Side-chain changes in an antibody against a Pseudomonas cobalamin synthesis protein

Our target is the cobalamin synthesis protein/P47K protein from Pseudomonas: MGWRWHPSQQFDLQRVLHWLEGMAWRRAKVVIHSEGGWYSGNVLEGAPLAWQISEWRQDSRLELIFSAPHDVDTLQAQMAGCLA

We start from this antibody Fv, numbered sequentially along each chain: VH: EVQLVQSGAEVKKPGASVKVSCKASGYTSPYAFYHWVRQAPGQGLEWMGRIRRDPSNTNYAQKFQGRVTMTRDTSISTAYMELSRLRSDDTAVYYCARYDLFYWGQGTLVTVSS VL: QSVLTQPPSVSEAPRQRVTISCSGSSSFDSGTLIHWYQQLPGKAPKLLIYYNSIRPAGVSDRFSGSKSGTSASLAISGLQSEDEADYYCAAVDTKLNSWVFGGGTKLTVL

A model of the two together, with the target as the first chain:
Amino acid sequence: MGWRWHPSQQFDLQRVLHWLEGMAWRRAKVVIHSEGGWYSGNVLEGAPLAWQISEWRQDSRLELIFSAPHDVDTLQAQMAGCLA
Amino acid sequence: EVQLVQSGAEVKKPGASVKVSCKASGYTSPYAFYHWVRQAPGQGLEWMGRIRRDPSNTNYAQKFQGRVTMTRDTSISTAYMELSRLRSDDTAVYYCARYDLFYWGQGTLVTVSS
Amino acid sequence: QSVLTQPPSVSEAPRQRVTISCSGSSSFDSGTLIHWYQQLPGKAPKLLIYYNSIRPAGVSDRFSGSKSGTSASLAISGLQSEDEADYYCAAVDTKLNSWVFGGGTKLTVL
């Protein structure tokens, strides 16, 4: 599953981090524009996200892979709830 | 908010084991990691390892590999850290933490003395 | 093993500004994210700054963080006696998949 957000939209990074930590994803690939800047995270097999400063500027993006089906509209609404 | 309440202080003899508990409440998920960090008297912070359930992922700091076991009981929102073959330099305050160390328990003093 | 190096102590007068440095060993780079914790006497650590410069909710804007290359700084402005504490920087060593703390800095407000 994947989503993209216009680069002018800023996220509350703490909300995003806590939202992502609280989910049972198997793989996550993320780029987030926040008040503090741009950050990327990539992880496989349920290890913790390895976050770093990102040079990406095109959009915020999220790609999640789960072991079981998830409701796309619910996940999009939850991520939108993390906007600053 | 996330609250982490740990079990009480313990006194152990060298060679024994100790098992510290950490109960989570508030905005908490069964999928989020528990971390364990210790601090010897007058010393700095030392990360010991972490555990999550789904997907299962446990990682121990190399120094503690073979002596530490981290487990959890999801039905009571509780994690455990067990340290075996205790020695006097294991005397420390043991903290649990969650959400990349955003939230911390109050600490549990473990004293190892002959 | 990766190392974060901090001065063992710093001091400054009330209402002034102090900085605490954190220097990483060669395994840390410009993309590494540094976090800062305050530990009041007898208390658990409290997160002040995460990801080099971001304050979590409820942390005073008197605390600020910055990073240049492998060197990070915590700045505290308008120093108050309640700021006397130990301060730790921290990062994730991605090779060992482990958290690493600096040795800590004791702040005295004279």

No experiment stands behind these structures or binding outcomes; all are predictions.

We begin with VL I54H, in CDR-L2, where the isoleucine rests against target G36 and Y39. The predicted affinity exceeds that of the starting design. Histidine keeps both contacts, reaches target L13 and hydrogen-bonds to Y39, so a ring that can both pack and make polar contacts seems to suit this spot. This variant becomes the reference, the best design so far.

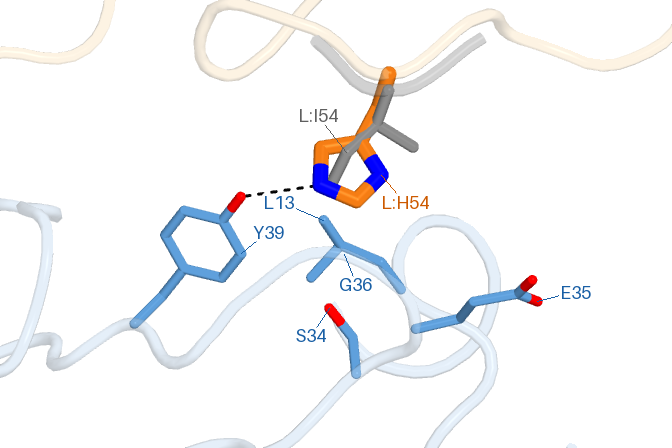
VL I54H near target L13, G36 and Y39, with the old side chain gray, the new one orange and the target blue. Only one of the repeated predictions is pictured each time, with dashes for its possible hydrogen bonds; the discussion ignores those that don't recur across predictions.

Next is VL N97Q, in CDR-L3, where the asparagine only grazes target A47 and P48. Computed against the reference, the outcome is flat for binding. Glutamine grazes the same pair, so a slightly longer amide apparently finds nothing more to hold. We keep the asparagine.

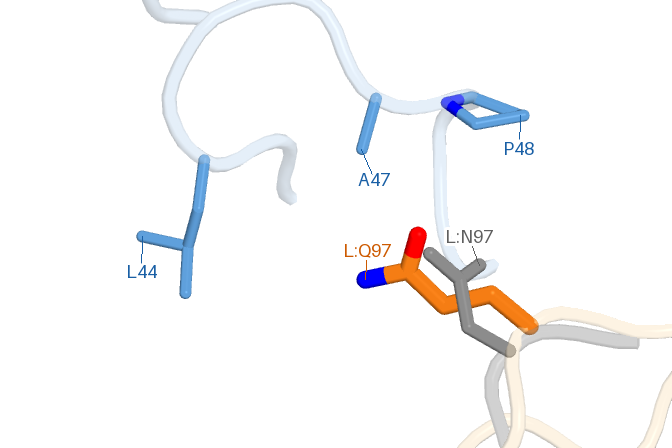
VL N97Q beside target A47 and P48.

Now we pair VL G31K with VL L33P, in CDR-L1. The glycine shares a backbone hydrogen bond with target I53, and the leucine lies against target Y39, W51, Q52 and I53. Honestly, this variant looks like an improvement in predicted binding. Lysine keeps the backbone bond and adds packing on Q52, while proline touches just W51 and Q52. Elsewhere, VL Y51 gains a backbone bond to target Y39 as VL H54 loses its bond there. Proline may stiffen the loop, but we cannot divide the credit. Both changes enter the reference.

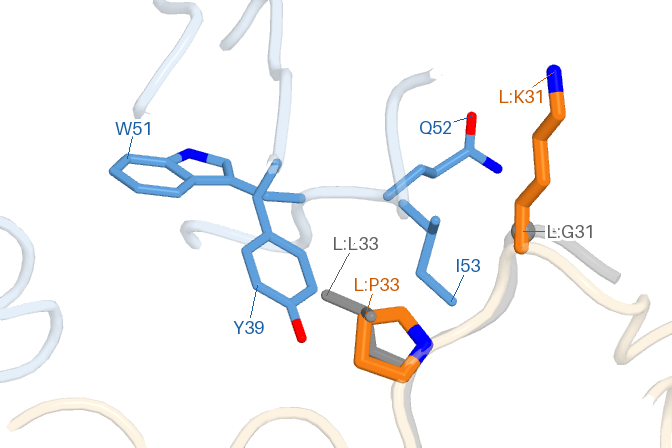
VL G31K and L33P with target Y39, W51, Q52 and I53.

Take VH Y31G with VH Y99D. Y31, in CDR-H1, covers target G22, M23 and A24; Y99, in CDR-H3, leans on target H18 and E21. The predicted affinity trails that of the reference by a wide margin. Glycine hardly reaches the target, and aspartate bonds to H18 but puts a negative charge near E21. Lost packing and charge repulsion are both plausible costs, and we adopt neither change.

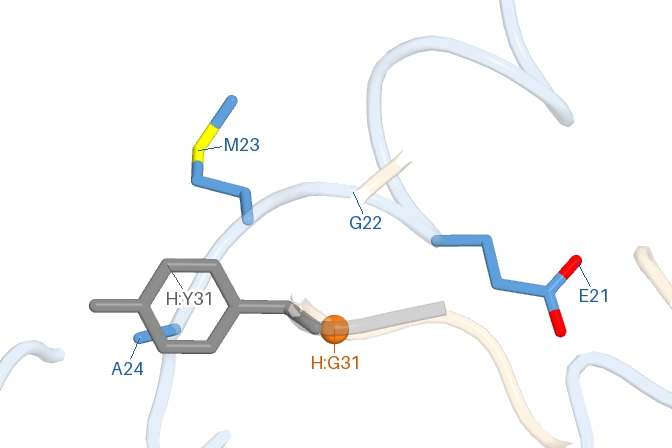
VH Y31G at target E21, G22, M23 and A24.

What about VH Y31S alone, replacing the ring that covers target G22 through A24? The computed outcome is level with the reference. Serine still touches G22 and M23 but gives up A24, which suggests the large ring is dispensable. The reference stands.

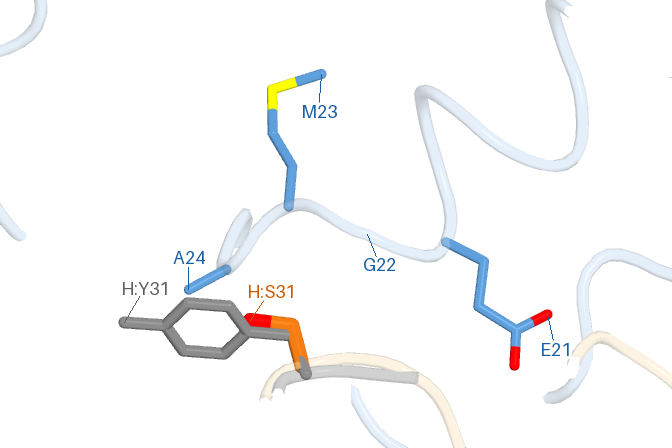
VH Y31S next to target G22, M23 and A24.

We turn to VH F102Y with VL S30F. The CDR-H3 phenylalanine sits against target Q14 and H18, and the CDR-L1 serine brushes target I53. Frankly, the pair looks like a step backward for predicted binding. Tyrosine keeps the same partners, while the new VL phenylalanine finds no lasting contact. VH Y103 also loses its hydrogen bonds to Q14 and H18. Either change could be responsible, and both are dropped.

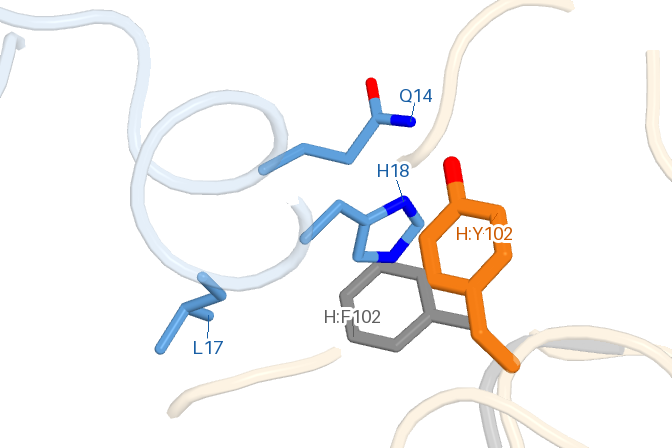
VH F102Y against target Q14, L17 and H18.

VH F102Q alone swaps that ring on target Q14 and H18 for an amide. Its predicted affinity falls below that of the reference. Glutamine just skims Q14, and the two VH Y103 bonds disappear again. A flexible, polar side chain probably cannot replace a flat face against this helix, so phenylalanine stays.

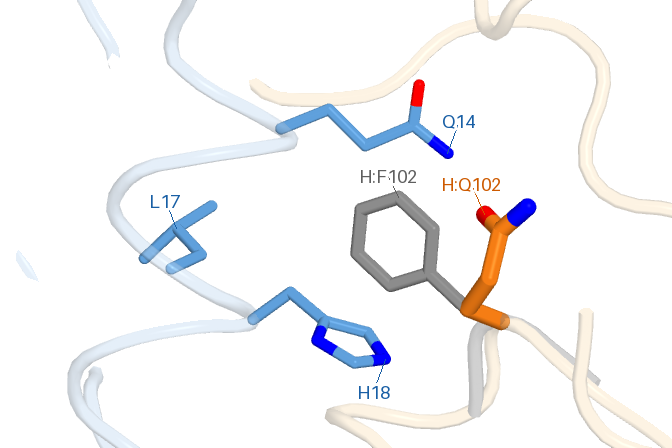
VH F102Q facing target Q14, L17 and H18.

Next door is VH Y103F. This tyrosine packs against target H18 and hydrogen-bonds to Q14 and H18. Computed against the reference, binding is unchanged. Phenylalanine keeps the packing and loses both bonds, so their loss is unlikely to explain the earlier setbacks by itself. We retain tyrosine.

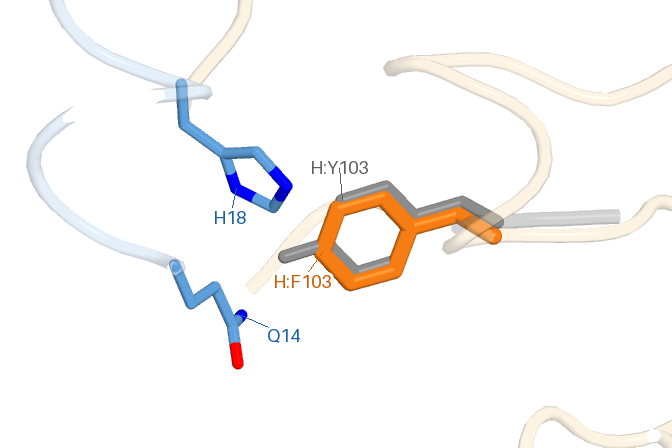
VH Y103F with target Q14 and H18.

With VH Y31V, we return to the tyrosine over target G22, M23 and A24. Honestly, the prediction looks like a wash. Valine reaches all three, so a small branched side chain seems sufficient for this stretch. The reference stays put.

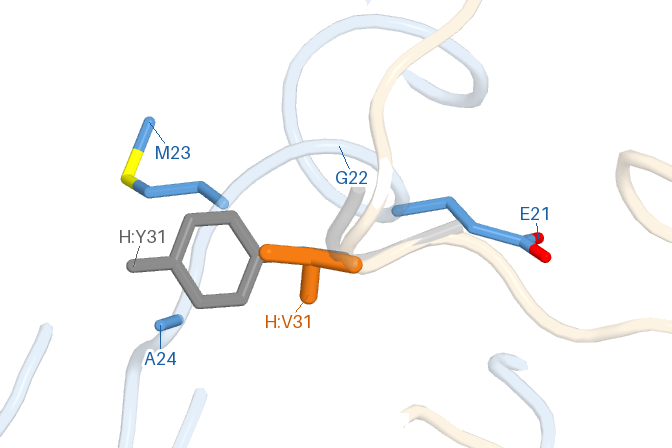
VH Y31V alongside target G22, M23 and A24.

Now consider VH D100G with VL Y50M. The CDR-H3 aspartate sits near the like-charged target E21. The framework tyrosine contacts target L13, Q14 and L17 and bonds to the Q14 backbone. The predicted affinity equals that of the reference. Glycine removes the repulsion and makes a backbone bond to E21, while methionine touches only Q14. A gain may be cancelling a loss, or both changes may matter little. Neither is kept.

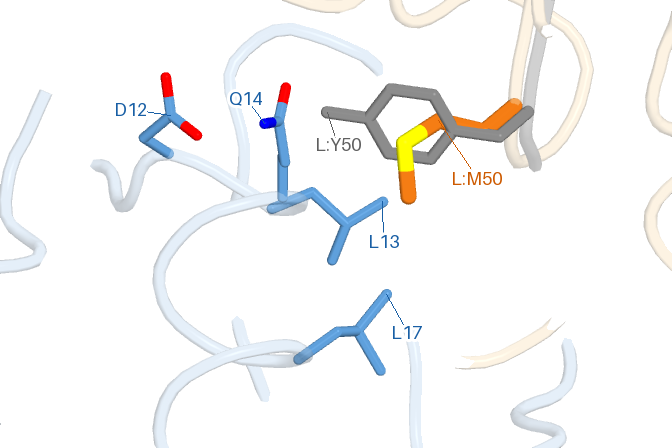
VL Y50M near target L13, Q14 and L17.

We then combine VH Y31L and VH Y103F, replacing the tyrosines on target G22 through A24 and on target Q14 and H18. The computed outcome is flat for binding. Leucine covers the same three residues, and phenylalanine still meets H18 without the hydrogen bonds. Both sites appear tolerant, and the reference is unchanged.

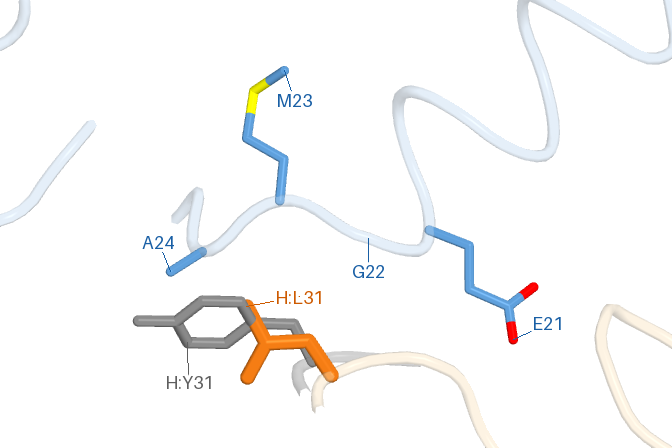
VH Y31L over target G22, M23 and A24.

VL Y51L alters a well-connected CDR-L2 residue. The tyrosine nestles among target L13, L17, Y39 and W51, bonds to the backbone of target L49 and W51, and uses its own backbone to bond to Y39. Honestly, the predicted binding looks like a step down. Leucine loses L17 and all those bonds. The site seems to need tyrosine's reach and polar tip as well as hydrophobic bulk, so we keep it.

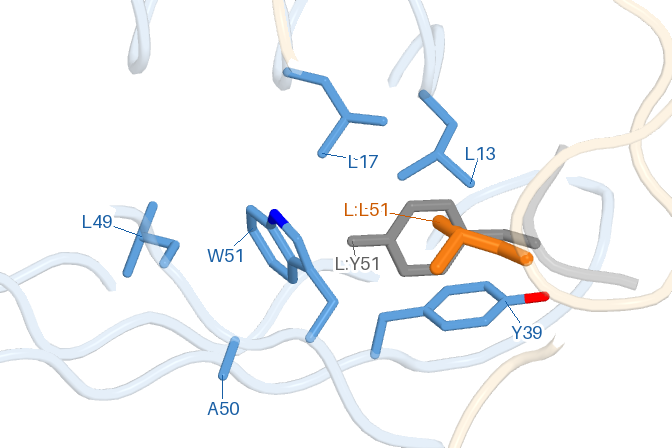
VL Y51L among target L13, L17, Y39 and W51.

Further along that loop comes VL S53G, where serine makes only glancing contact with target G36. The predicted affinity matches that of the reference. Glycine has no persistent contact, and neighboring VL H54 trades a bond to the G36 backbone for one to target Y39. The serine probably contributes little, though it stays.

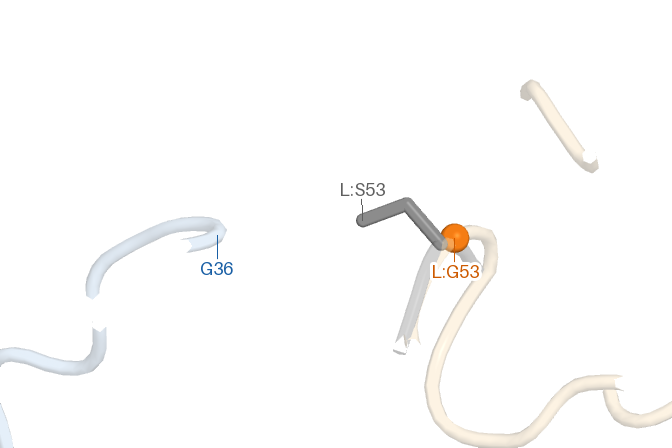
VL S53G beside target G36.

Next we pair VH D100Y with VL Y51V. The aspartate is the one near target E21, and the tyrosine is the one bonded among target L13, L17, Y39 and W51. Computed against the reference, the outcome is negative for binding. The new VH tyrosine reaches target W51, but valine holds only L13 and Y39, with no hydrogen bonds. Given the leucine result, losing VL Y51 is the likelier cause. We discard both changes.

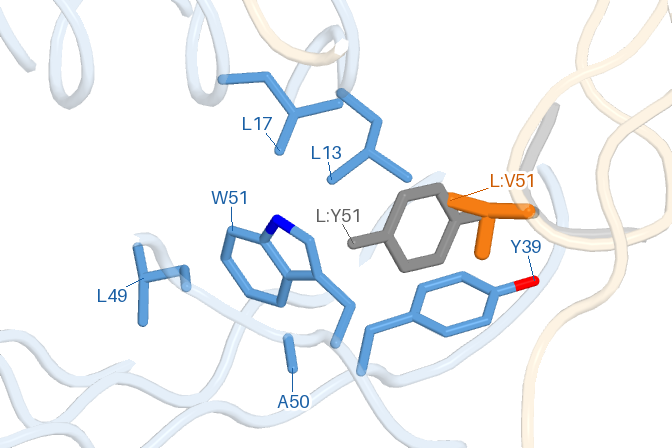
VL Y51V with target L13, L17, Y39 and W51.

VH Y31T with VH F102I replaces the rings on target G22 through A24 and on target Q14 and H18. Frankly, this looks like a long step backward in predicted binding. Threonine bonds to the G22 and M23 backbone and touches A24, but isoleucine scarcely reaches Q14. Since position 31 has accepted serine and valine, suspicion falls on position 102, where hydrophobic character without a ring may be insufficient. Neither change goes forward.

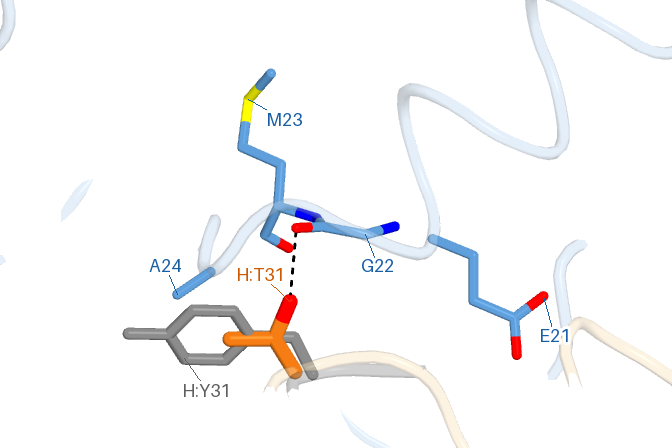
VH Y31T at target G22, M23 and A24.

Now VH Y31G is paired with VL Y50F. One tyrosine covers target G22 through A24; the other lies on target L13, Q14 and L17 and bonds to the Q14 backbone. The predicted affinity is about that of the reference, which we retain. Glycine is again nearly out of contact, while phenylalanine keeps the packing without the bond. Because glycine is tolerated here, VH Y99D becomes the likelier cause of the large loss in the earlier pairing.

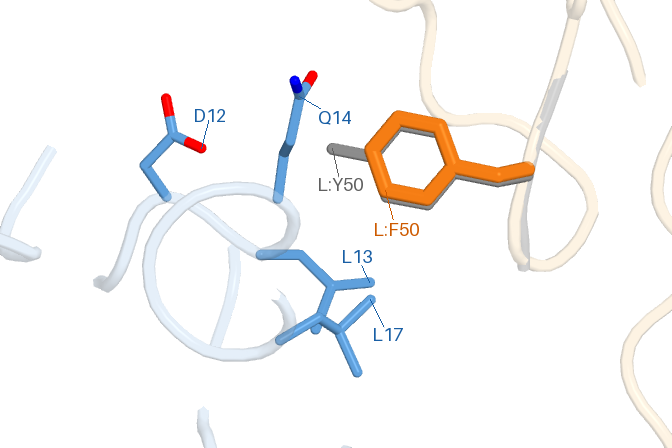
VL Y50F against target L13, Q14 and L17.

In CDR-H2 we try VH R53H with VH N57L. The arginine has no regular target contact, and the asparagine lightly touches target E45 and G46. Computed against the reference, the outcome is positive for binding. Histidine also stays clear of the target, but leucine settles against E45 and G46, and VH R52 gains a bond to the E45 backbone. Closer packing on this loop is a plausible reason, though an indirect effect of histidine remains possible. Both changes join the reference.

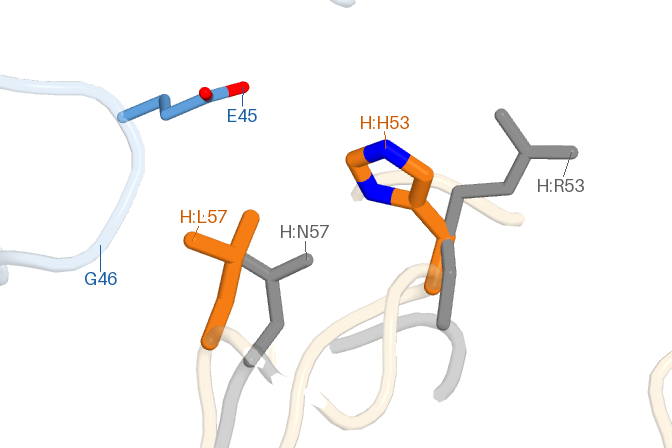
VH N57L and R53H, shown with target E45 and G46.

Then come VH A32Y and VL K31I. The CDR-H1 alanine touches target E21; the lysine lies on target Q52 and shares a backbone bond with target I53. Honestly, the prediction looks like a step backward. Tyrosine spreads over target H18, E21 and G22 and bonds to the H18 backbone, while isoleucine adds packing on I53. However, VH Y99 loses contact with E21. The new ring may crowd it, but these contacts do not settle the cause. We keep neither change.

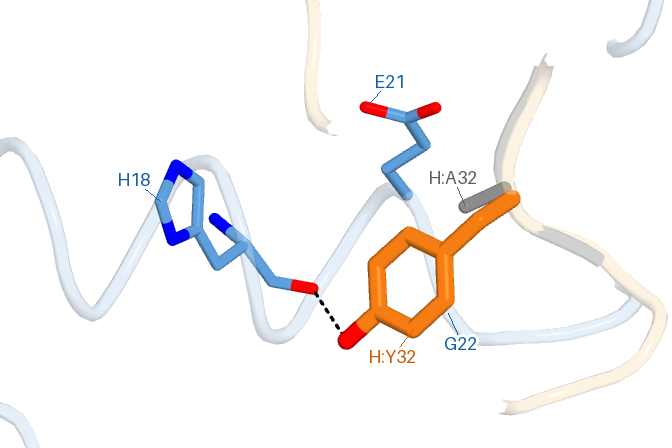
VH A32Y near target H18, E21 and G22.

The best design overall carries VL I54H, G31K and L33P with VH R53H and N57L. It has a confidently modelled interface and is predicted to bind far better than the start: VH: EVQLVQSGAEVKKPGASVKVSCKASGYTSPYAFYHWVRQAPGQGLEWMGRIRHDPSLTNYAQKFQGRVTMTRDTSISTAYMELSRLRSDDTAVYYCARYDLFYWGQGTLVTVSS VL: QSVLTQPPSVSEAPRQRVTISCSGSSSFDSKTPIHWYQQLPGKAPKLLIYYNSHRPAGVSDRFSGSKSGTSASLAISGLQSEDEADYYCAAVDTKLNSWVFGGGTKLTVL

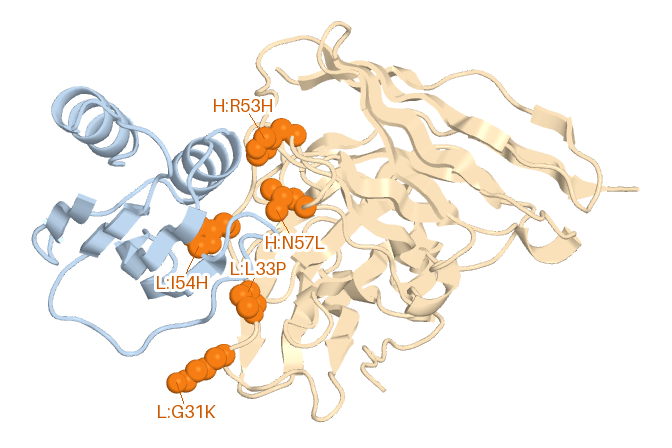
The whole final complex, with the target pale blue, the binder pale orange and side chains that differ from the start as orange spheres.

So what does this target want? The predictions favor aromatic side chains at the core of the interface: tyrosine at VL 51, packed among target L13, L17, Y39 and W51 and bonded to nearby backbone, and phenylalanine at VH 102, against target Q14 and H18. With less direct evidence, they favor keeping VH Y99 on target H18 and E21.

Around that core, they favor histidine at VL 54, which both packs and hydrogen-bonds near target G36 and Y39. They also favor two pairs whose members were never separated: VL K31 with P33, along target W51 through I53, and VH L57, on target E45 and G46, with VH H53. VH 31 accepts a range of sizes, and the hydroxyls of VH Y103 and VL Y50 appear optional.

The predictions argue against aliphatic replacements for VL Y51, against giving up the ring at VH 102 and, more tentatively, against adding negative charge near target E21. Extra contacts are no guarantee either, since a variant can gain several and still be predicted to bind less well.